The starting design was a 123-residue nanobody modelled against a DUF1330 domain-containing protein, with all three of its CDR loops touching the target. Every structure and outcome described here was computed, and none was measured.

Target sequence: MTIQLCVLLWARPGRADAMAAYEDTVLALLGEHDGRLLQRARTAPGAPDGVPDETQLIEFAGQAGFDGFLADPRRAALSSERDAAIARTELYPVTLDRA

Starting binder sequence: QLQLQESGPGLVKPSETLSLTCTVSGGSVLNGLYRWSWIRQPPGKGLEWIGHILGYEGTNYNPSLENRVTISVDTSKNQFSLKLSSVTAADTAVYYCARINIYSRNPLGFDYRGQGTLVTVSS

Structure prediction before any mutation:
Amino acid sequence: MTIQLCVLLWARPGRADAMAAYEDTVLALLGEHDGRLLQRARTAPGAPDGVPDETQLIEFAGQAGFDGFLADPRRAALSSERDAAIARTELYPVTLDRA
Amino acid sequence: QLQLQESGPGLVKPSETLSLTCTVSGGSVLNGLYRWSWIRQPPGKGLEWIGHILGYEGTNYNPSLENRVTISVDTSKNQFSLKLSSVTAADTAVYYCARINIYSRNPLGFDYRGQGTLVTVSS
Repeated sequence: MTIQLCVLLWARPGRADAMAAYEDTVLALLGEHDGRLLQRARTAPGAPDGVPDETQLIEFAGQAGFDGFLADPRRAALSSERDAAIARTELYPVTLDRA
Repeated sequence: QLQLQESGPGLVKPSETLSLTCTVSGGSVLNGLYRWSWIRQPPGKGLEWIGHILGYEGTNYNPSLENRVTISVDTSKNQFSLKLSSVTAADTAVYYCARINIYSRNPLGFDYRGQGTLVTVSS
């Protein structure tokens, strides 16, 4: 069962570049878990307060890959970097329609 | 069969930290299809979602509580935990741990829930 996800990320004040760098590192692990990054959008300068700073669309070939990614010790090892950069994460499943 | 069991002190003094643990049996807290969730019901009120965790650190919290809430997982004991800091009488409630499928749009849409534990905040 393919799992498609939308991830919304809010950086801590002044920390958007640090969040992007942390996400660069973590997203590079997707391939080892049969996952892939489909799209990554960084919110443009001047956006209203309260919108996410980054939106990602991610896909896993199956639950085993998703579970493995969530539990990867390399992600856990970066928790200090994550906590310093990211204020809020939302993750929910989506169905991706063709444009 | 999946079971969820809350444990922790039933009485907490104001300004201290409320700490609860949920022990999961018959399933894994690392099952990524589920949000391992805390909810509460204050006396005479409806259910209120506190927050949830996916994996080690995929947390999301109710915005009204987020400055005071930490949810964590202990994979070696197959448990997840709630800490709520700086409690007041308004935090008196029955606290439940629950499992909610990630495809559910309802943060209170659990398929399994613990029996609940009353936590009273009192001097």

Residues are numbered sequentially along each chain, without an antibody numbering scheme. In the binder's CDR1, L30 rested on target A71, N31 hydrogen-bonded to target Q63, and L33 lay against that same glutamine. The backbone of G32 hydrogen-bonded to target D67, and R35 to the backbone of target L91. In CDR2, L54 sat against target L70 and L91, Y56 against target A71 and A76, and E57 formed a salt bridge with target R75 while leaning on target R82. From CDR3, I102 and Y103 covered target P93.

## Candidate 1: L30->S and S104->H

Bearing the L30->S and S104->H substitutions, the binder was predicted to bind the target far less strongly. No reliable pose emerged. Serine may have been too small and polar to replace leucine against target A71, but the histidine could also have interfered, although S104 in CDR3 had made no consistent contact. The start remained the running best.

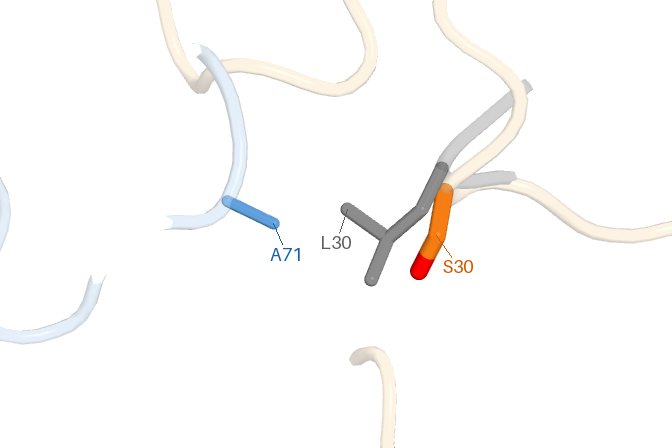
L30->S beside target A71, with the variant laid onto the earlier pose, the old side chain gray, the new one orange and the target residue blue. Here and below, any dashes link polar atoms that lie close in one sampled model; the text follows the consensus of the predictions, so the two can differ.

## Candidate 2: R35->N and G55->D

Together, R35->N and G55->D probably impaired binding severely, according to the prediction, and were dropped. The binder could not be placed with confidence. Asparagine may have been too short to reach the backbone of target L91, while aspartate put a charge where glycine had grazed the nonpolar target L70.

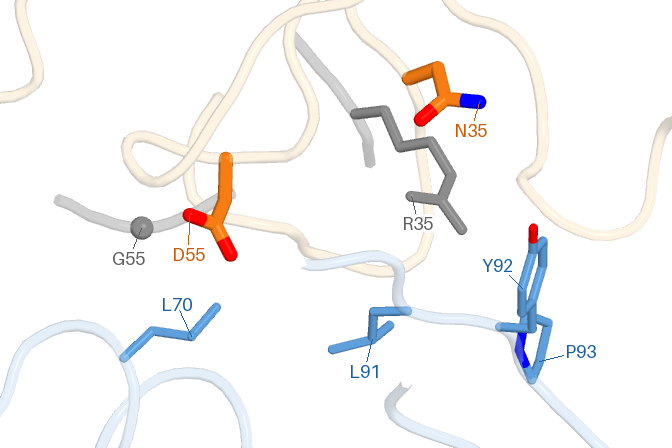
R35->N and G55->D with target L70, L91, Y92 and P93.

## Candidate 3: G32->H and L54->I

What G32->H with L54->I did to predicted binding, relative to the running best, was reduce it sharply. With no trustworthy pose, the cause was uncertain. Histidine might have crowded the backbone's approach to target D67, and isoleucine, which branches closer to the backbone than leucine, might have fitted target L70 and L91 poorly. Neither was kept.

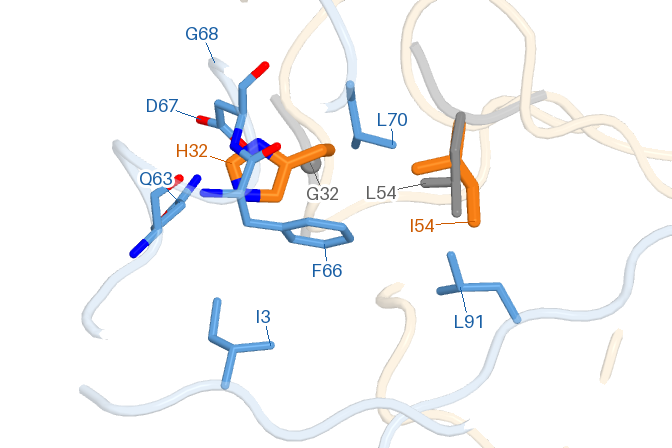
G32->H and L54->I laid onto the earlier pose, near target D67, L70 and L91.

## Candidate 4: L30->I and R35->F

When introduced into this binder, L30->I and R35->F improved predicted binding to the target. I30 kept the contact with target A71 and also reached L70. F35 gave up arginine's hydrogen bond and only brushed target L91, Y92 and P93, while binder E57 gained a contact with target T89. A better match between nonpolar surfaces may have helped, though neither substitution was tested alone. This became the running best.

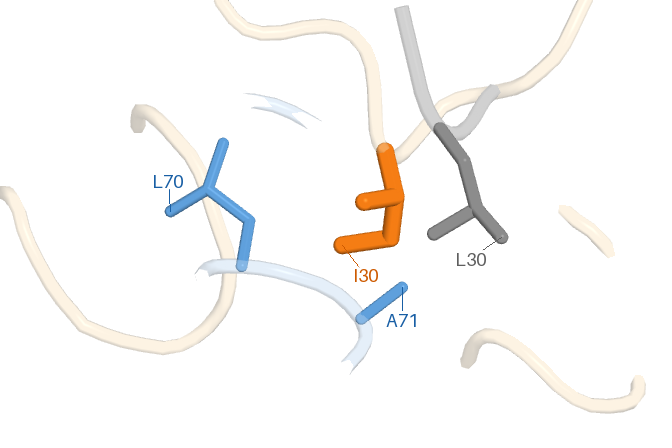
L30->I beside target L70 and A71.

## Candidate 5: G58->F

Bearing the G58->F substitution, the binder was predicted to bind far more strongly. Glycine at this CDR2 position had only skimmed target T89 and L91. The phenyl ring settled against both, and also against target V7 on a strand and L70 on a helix. Burying this largely hydrophobic patch probably explained the gain, which came even though binder E57 lost its contact with target T89. F58 joined the running best.

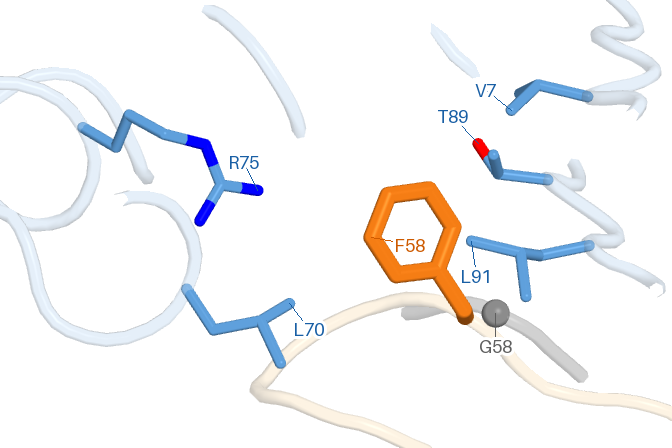
G58->F among target V7, L70, R75, T89 and L91.

## Candidate 6: G32->V

G32->V probably impaired binding greatly, judging by the prediction, and was discarded. This change alone left the binder without a dependable pose. Glycine had offered its backbone to target D67, and a branched side chain plausibly either blocked that close approach or distorted CDR1.

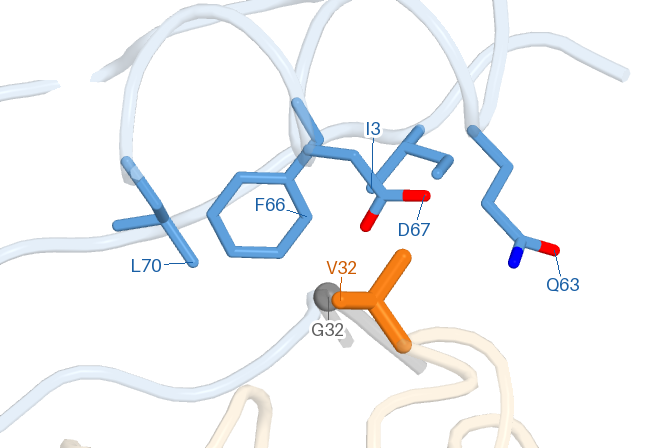
G32->V with target I3, Q63, F66, D67 and L70.

## Candidate 7: I30->V and L33->N

The effect of I30->V with L33->N, relative to the running best, was a large fall in predicted binding. The shorter V30 touched target A71 but no longer L70. N33 stayed against target Q63 and hydrogen-bonded to it, but binder N31 lost its own bond there. A salt bridge from binder E66 to target R88 also disappeared. The new hydrogen bond seemed merely to replace an old one while nonpolar contact shrank, and the pair was set aside.

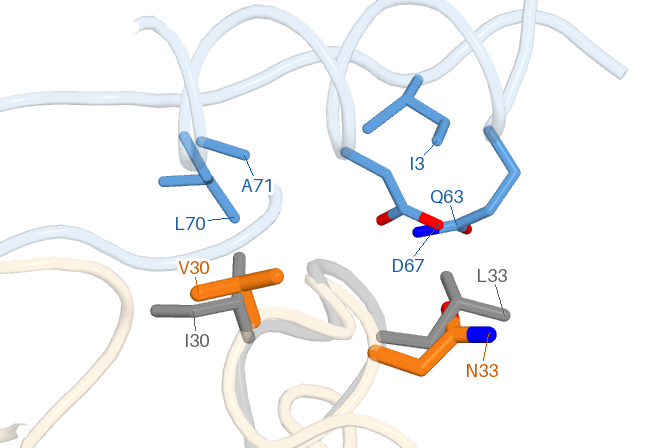
I30->V and L33->N near target Q63, L70 and A71.

## Candidate 8: N60->L

When introduced into this binder, N60->L had essentially no effect on predicted binding. Both side chains lay against target E90, and a nonpolar leucine presumably offered that acidic residue nothing extra. The running best kept N60 in CDR2.

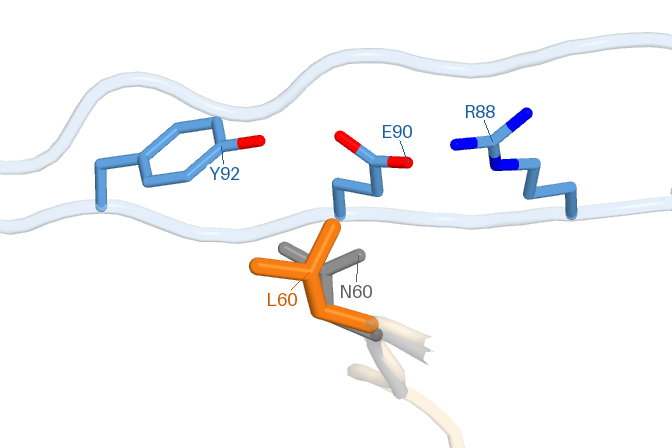
N60->L with target R88, E90 and Y92.

## Candidate 9: L54->Y and T59->H

Bearing L54->Y and T59->H, the binder was expected to bind much less strongly, and neither was retained. Y54 met target F66, L70 and L91, just as leucine had. However, the backbone-to-backbone hydrogen bond between binder T59 and target T89 gave way to a glancing contact, and binder E66 lost its salt bridge to target R88. Either larger side chain could have nudged CDR2 away from the target strand.

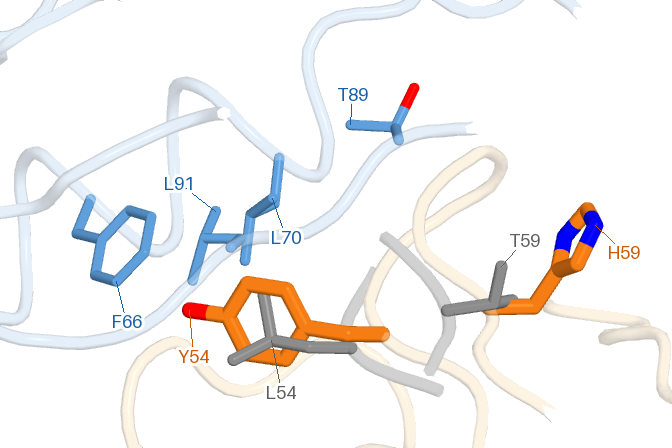
L54->Y and T59->H with target F66, L70, T89 and L91.

## Candidate 10: L54->I and T59->L

In the prediction, L54->I with T59->L probably impaired binding, so the running best stood. L59 preserved the backbone bond to target T89, but I54 touched only target L70, losing F66 and L91. The bridge from binder E66 to target R88 was also lost. Poorer packing at position 54 was a plausible cause, since isoleucine matches leucine in size but not in shape.

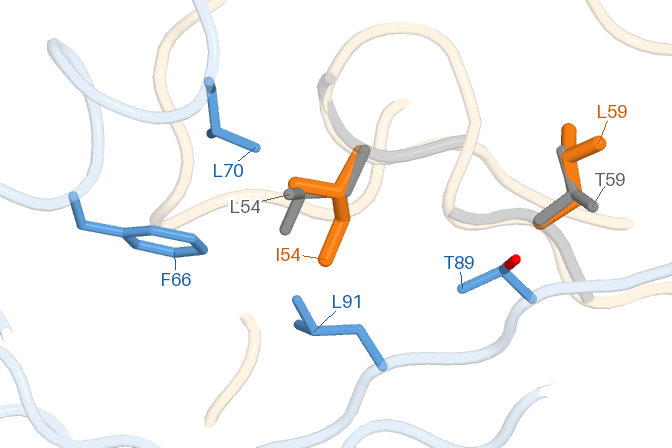
L54->I and T59->L with target F66, L70, T89 and L91.

## Candidate 11: G32->Y and L54->V

What G32->Y with L54->V did to computed binding was reduce it steeply, and both were dropped. No convincing pose was found. Tyrosine may have crowded the approach to target D67, while valine may have been too short to span target F66, L70 and L91.

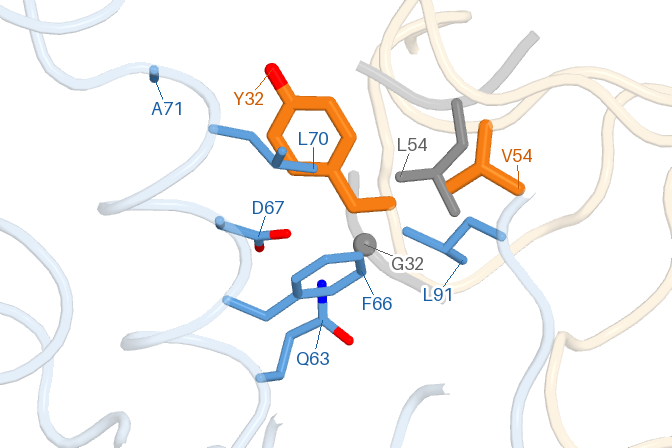
G32->Y and L54->V near target F66, D67, L70 and L91.

## Candidate 12: F35->Y and F58->Y

When introduced together, F35->Y and F58->Y left predicted binding about the same. Y35 turned a faint contact with target L91 into a hydrogen bond to its backbone. Y58 stayed on target L70, T89 and L91 but lost V7. These effects may have cancelled, or each may have been small. Both phenylalanines stayed in the running best.

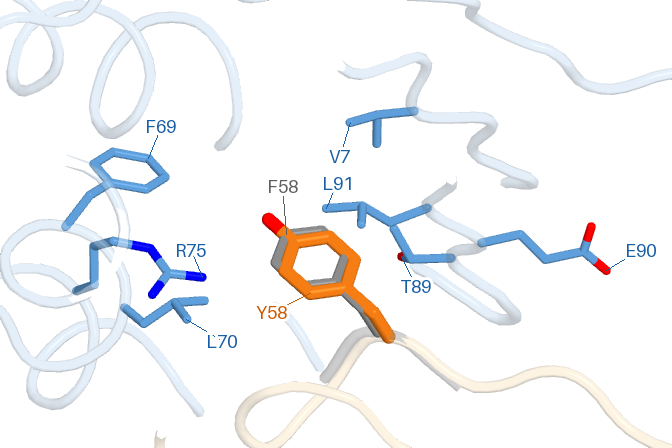
F58->Y among target V7, L70, R75, T89 and L91.

## Candidate 13: G32->Y and L54->W

Bearing G32->Y and L54->W, the binder was predicted to bind far less strongly. It adopted a different pose, in which Y32 lay against target I3, Q63, F66 and D67 and hydrogen-bonded to D67 in place of glycine's backbone. W54 kept target F66 and L91 but traded L70 for I3, L5 and P93. The bulky rings apparently found their many contacts at the expense of the earlier fit, and neither was kept.

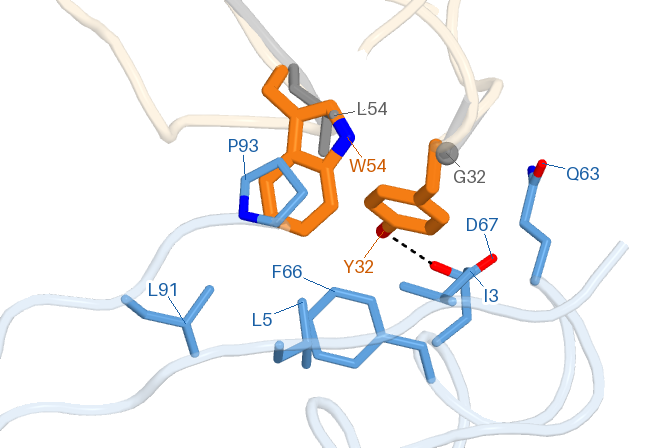
G32->Y and L54->W near target I3, F66, D67 and L91, with the old binder laid onto the new pose.

## Candidate 14: Y56->E and N60->R

Y56->E with N60->R probably improved binding, as modelled, and the pair entered the running best. Y56 had by now only grazed target L70 and R82, and E56 made no lasting contact. R60 rested on target E90, as asparagine had. Binder E57 gained a salt bridge with target R82, while binder L54 lost target L91 and binder E66 lost target R88. Better charge matching near target R82 and E90 may have helped, but neither new residue formed a salt bridge itself, and their contributions were not separated.

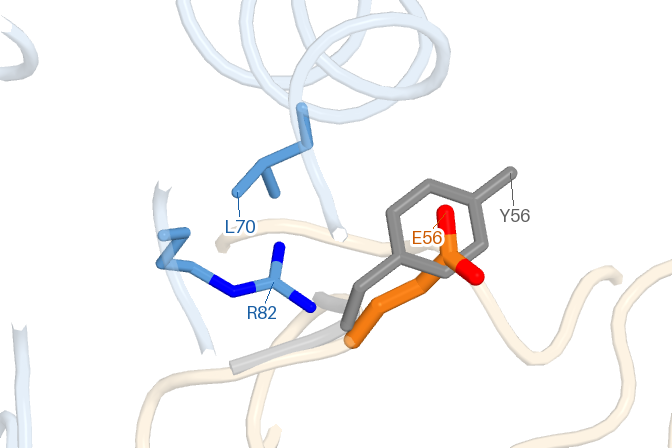
Y56->E with target L70 and R82.

## Candidate 15: F35->M and L54->R

The effect of F35->M with L54->R on predicted binding was a large reduction, and both were rejected. The pose was too uncertain to interpret. F35 had only brushed target L91, so the likelier culprit was arginine, whose charge would be costly to bury where leucine had met target F66 and L70.

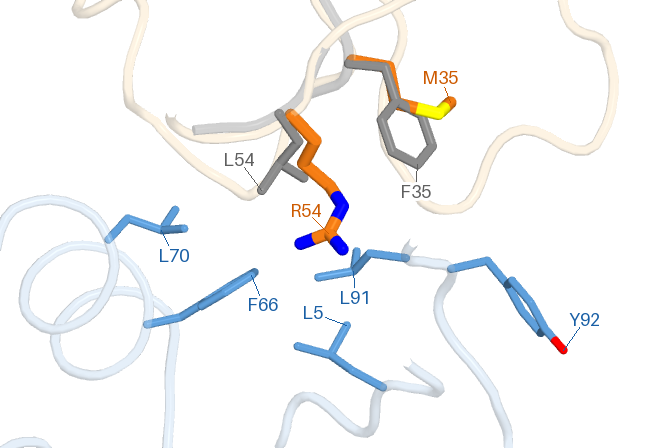
F35->M and L54->R laid onto the earlier pose, near target F66, L70 and L91.

## Candidate 16: I30->L and G32->S

When introduced into this binder, I30->L and G32->S made no appreciable difference to predicted binding. Position 30 shifted its contact from target L70 to A71. S32 kept the backbone bond to target D67, added another hydrogen bond to it, and nestled against target F66, D67 and L70. Serine thus seemed small enough to fit, but the running best was unchanged.

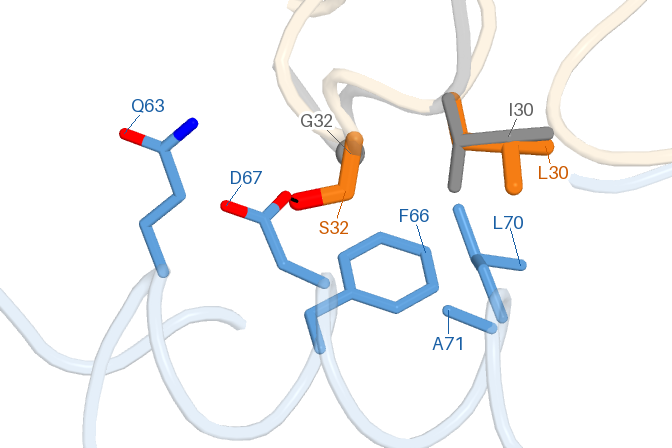
I30->L and G32->S with target Q63, F66, D67, L70 and A71.

## Candidate 17: F58->Y

Bearing F58->Y alone, the binder was predicted to bind with about unchanged strength. Tyrosine kept the ring's contacts with target L70, T89 and L91, reached target V7 and hydrogen-bonded to target R75. That bond may only have repaid the cost of taking the hydroxyl out of water. F58 was retained.

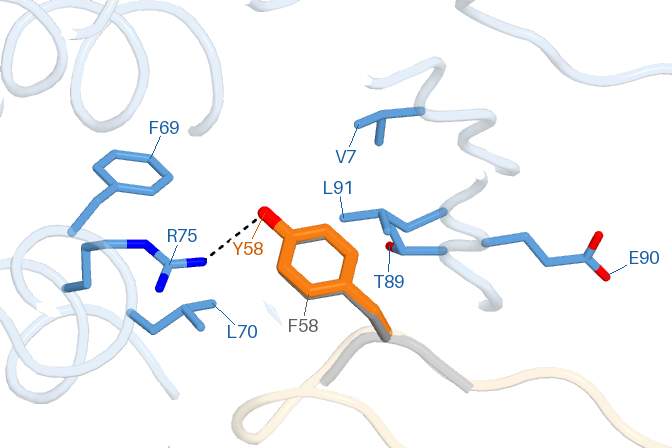
F58->Y with target V7, L70, R75, T89 and L91.

## Candidate 18: G32->S and I100->G

G32->S with I100->G probably impaired binding, by the computed ranking, and was not carried forward. S32 kept its backbone bond, touched target F66 and D67, and hydrogen-bonded to target Q63 and D67. Binder N31 lost its bond to target Q63, while binder E66 regained its bridge to target R88. Position 100 made no steady contact in either form, so the contacts did not clearly explain the loss. Since serine had been tolerated before, glycine may have loosened CDR3.

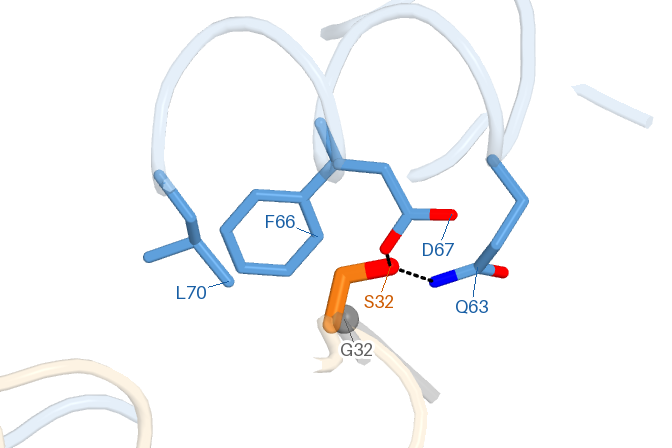
G32->S with target Q63, F66, D67 and L70.

## The final design and what the target favors

Candidate 14 was the overall best, with a confidently modelled interface and far better predicted binding than the start. It carried L30->I, R35->F, Y56->E, G58->F and N60->R.

Final binder sequence: QLQLQESGPGLVKPSETLSLTCTVSGGSVINGLYFWSWIRQPPGKGLEWIGHILGEEFTRYNPSLENRVTISVDTSKNQFSLKLSSVTAADTAVYYCARINIYSRNPLGFDYRGQGTLVTVSS

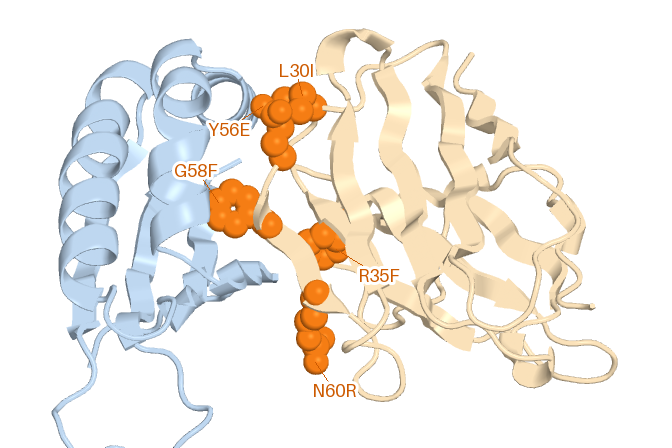
The whole final complex, with the target pale blue, the binder pale orange and the side chains that differ from the start as orange spheres.

The predictions favored hydrophobic cover where the target's helix meets its strands. The clearest gain came from an aromatic ring at binder position 58, against target L70, T89 and L91, with phenylalanine and tyrosine serving about equally. Leucine was favored at binder position 54, against target F66 and L70. Every candidate that replaced it fared worse, although each also carried a second substitution.

In CDR1, the favored designs had isoleucine or leucine at 30, N31 and L33 against target Q63, and glycine at 32 for the backbone bond to target D67, with serine apparently tolerated. They had an aromatic residue at 35, though it made little contact. In CDR2, they paired E57 with target R75 and R82, kept the backbone of T59 bonded to target T89, and benefited from E56 and R60 together. In CDR3, I102 and Y103 covered target P93, with Y103 also reaching target M1, but neither was varied.

The predictions argued against branched or bulky side chains at binder position 32 and, less directly, against changing the shape or charge at 54 or trimming the nonpolar side chains at 30, 33 and 100. Extra hydrogen bonds did not reliably improve predicted binding, whereas filling a hydrophobic patch while preserving the existing backbone contacts did.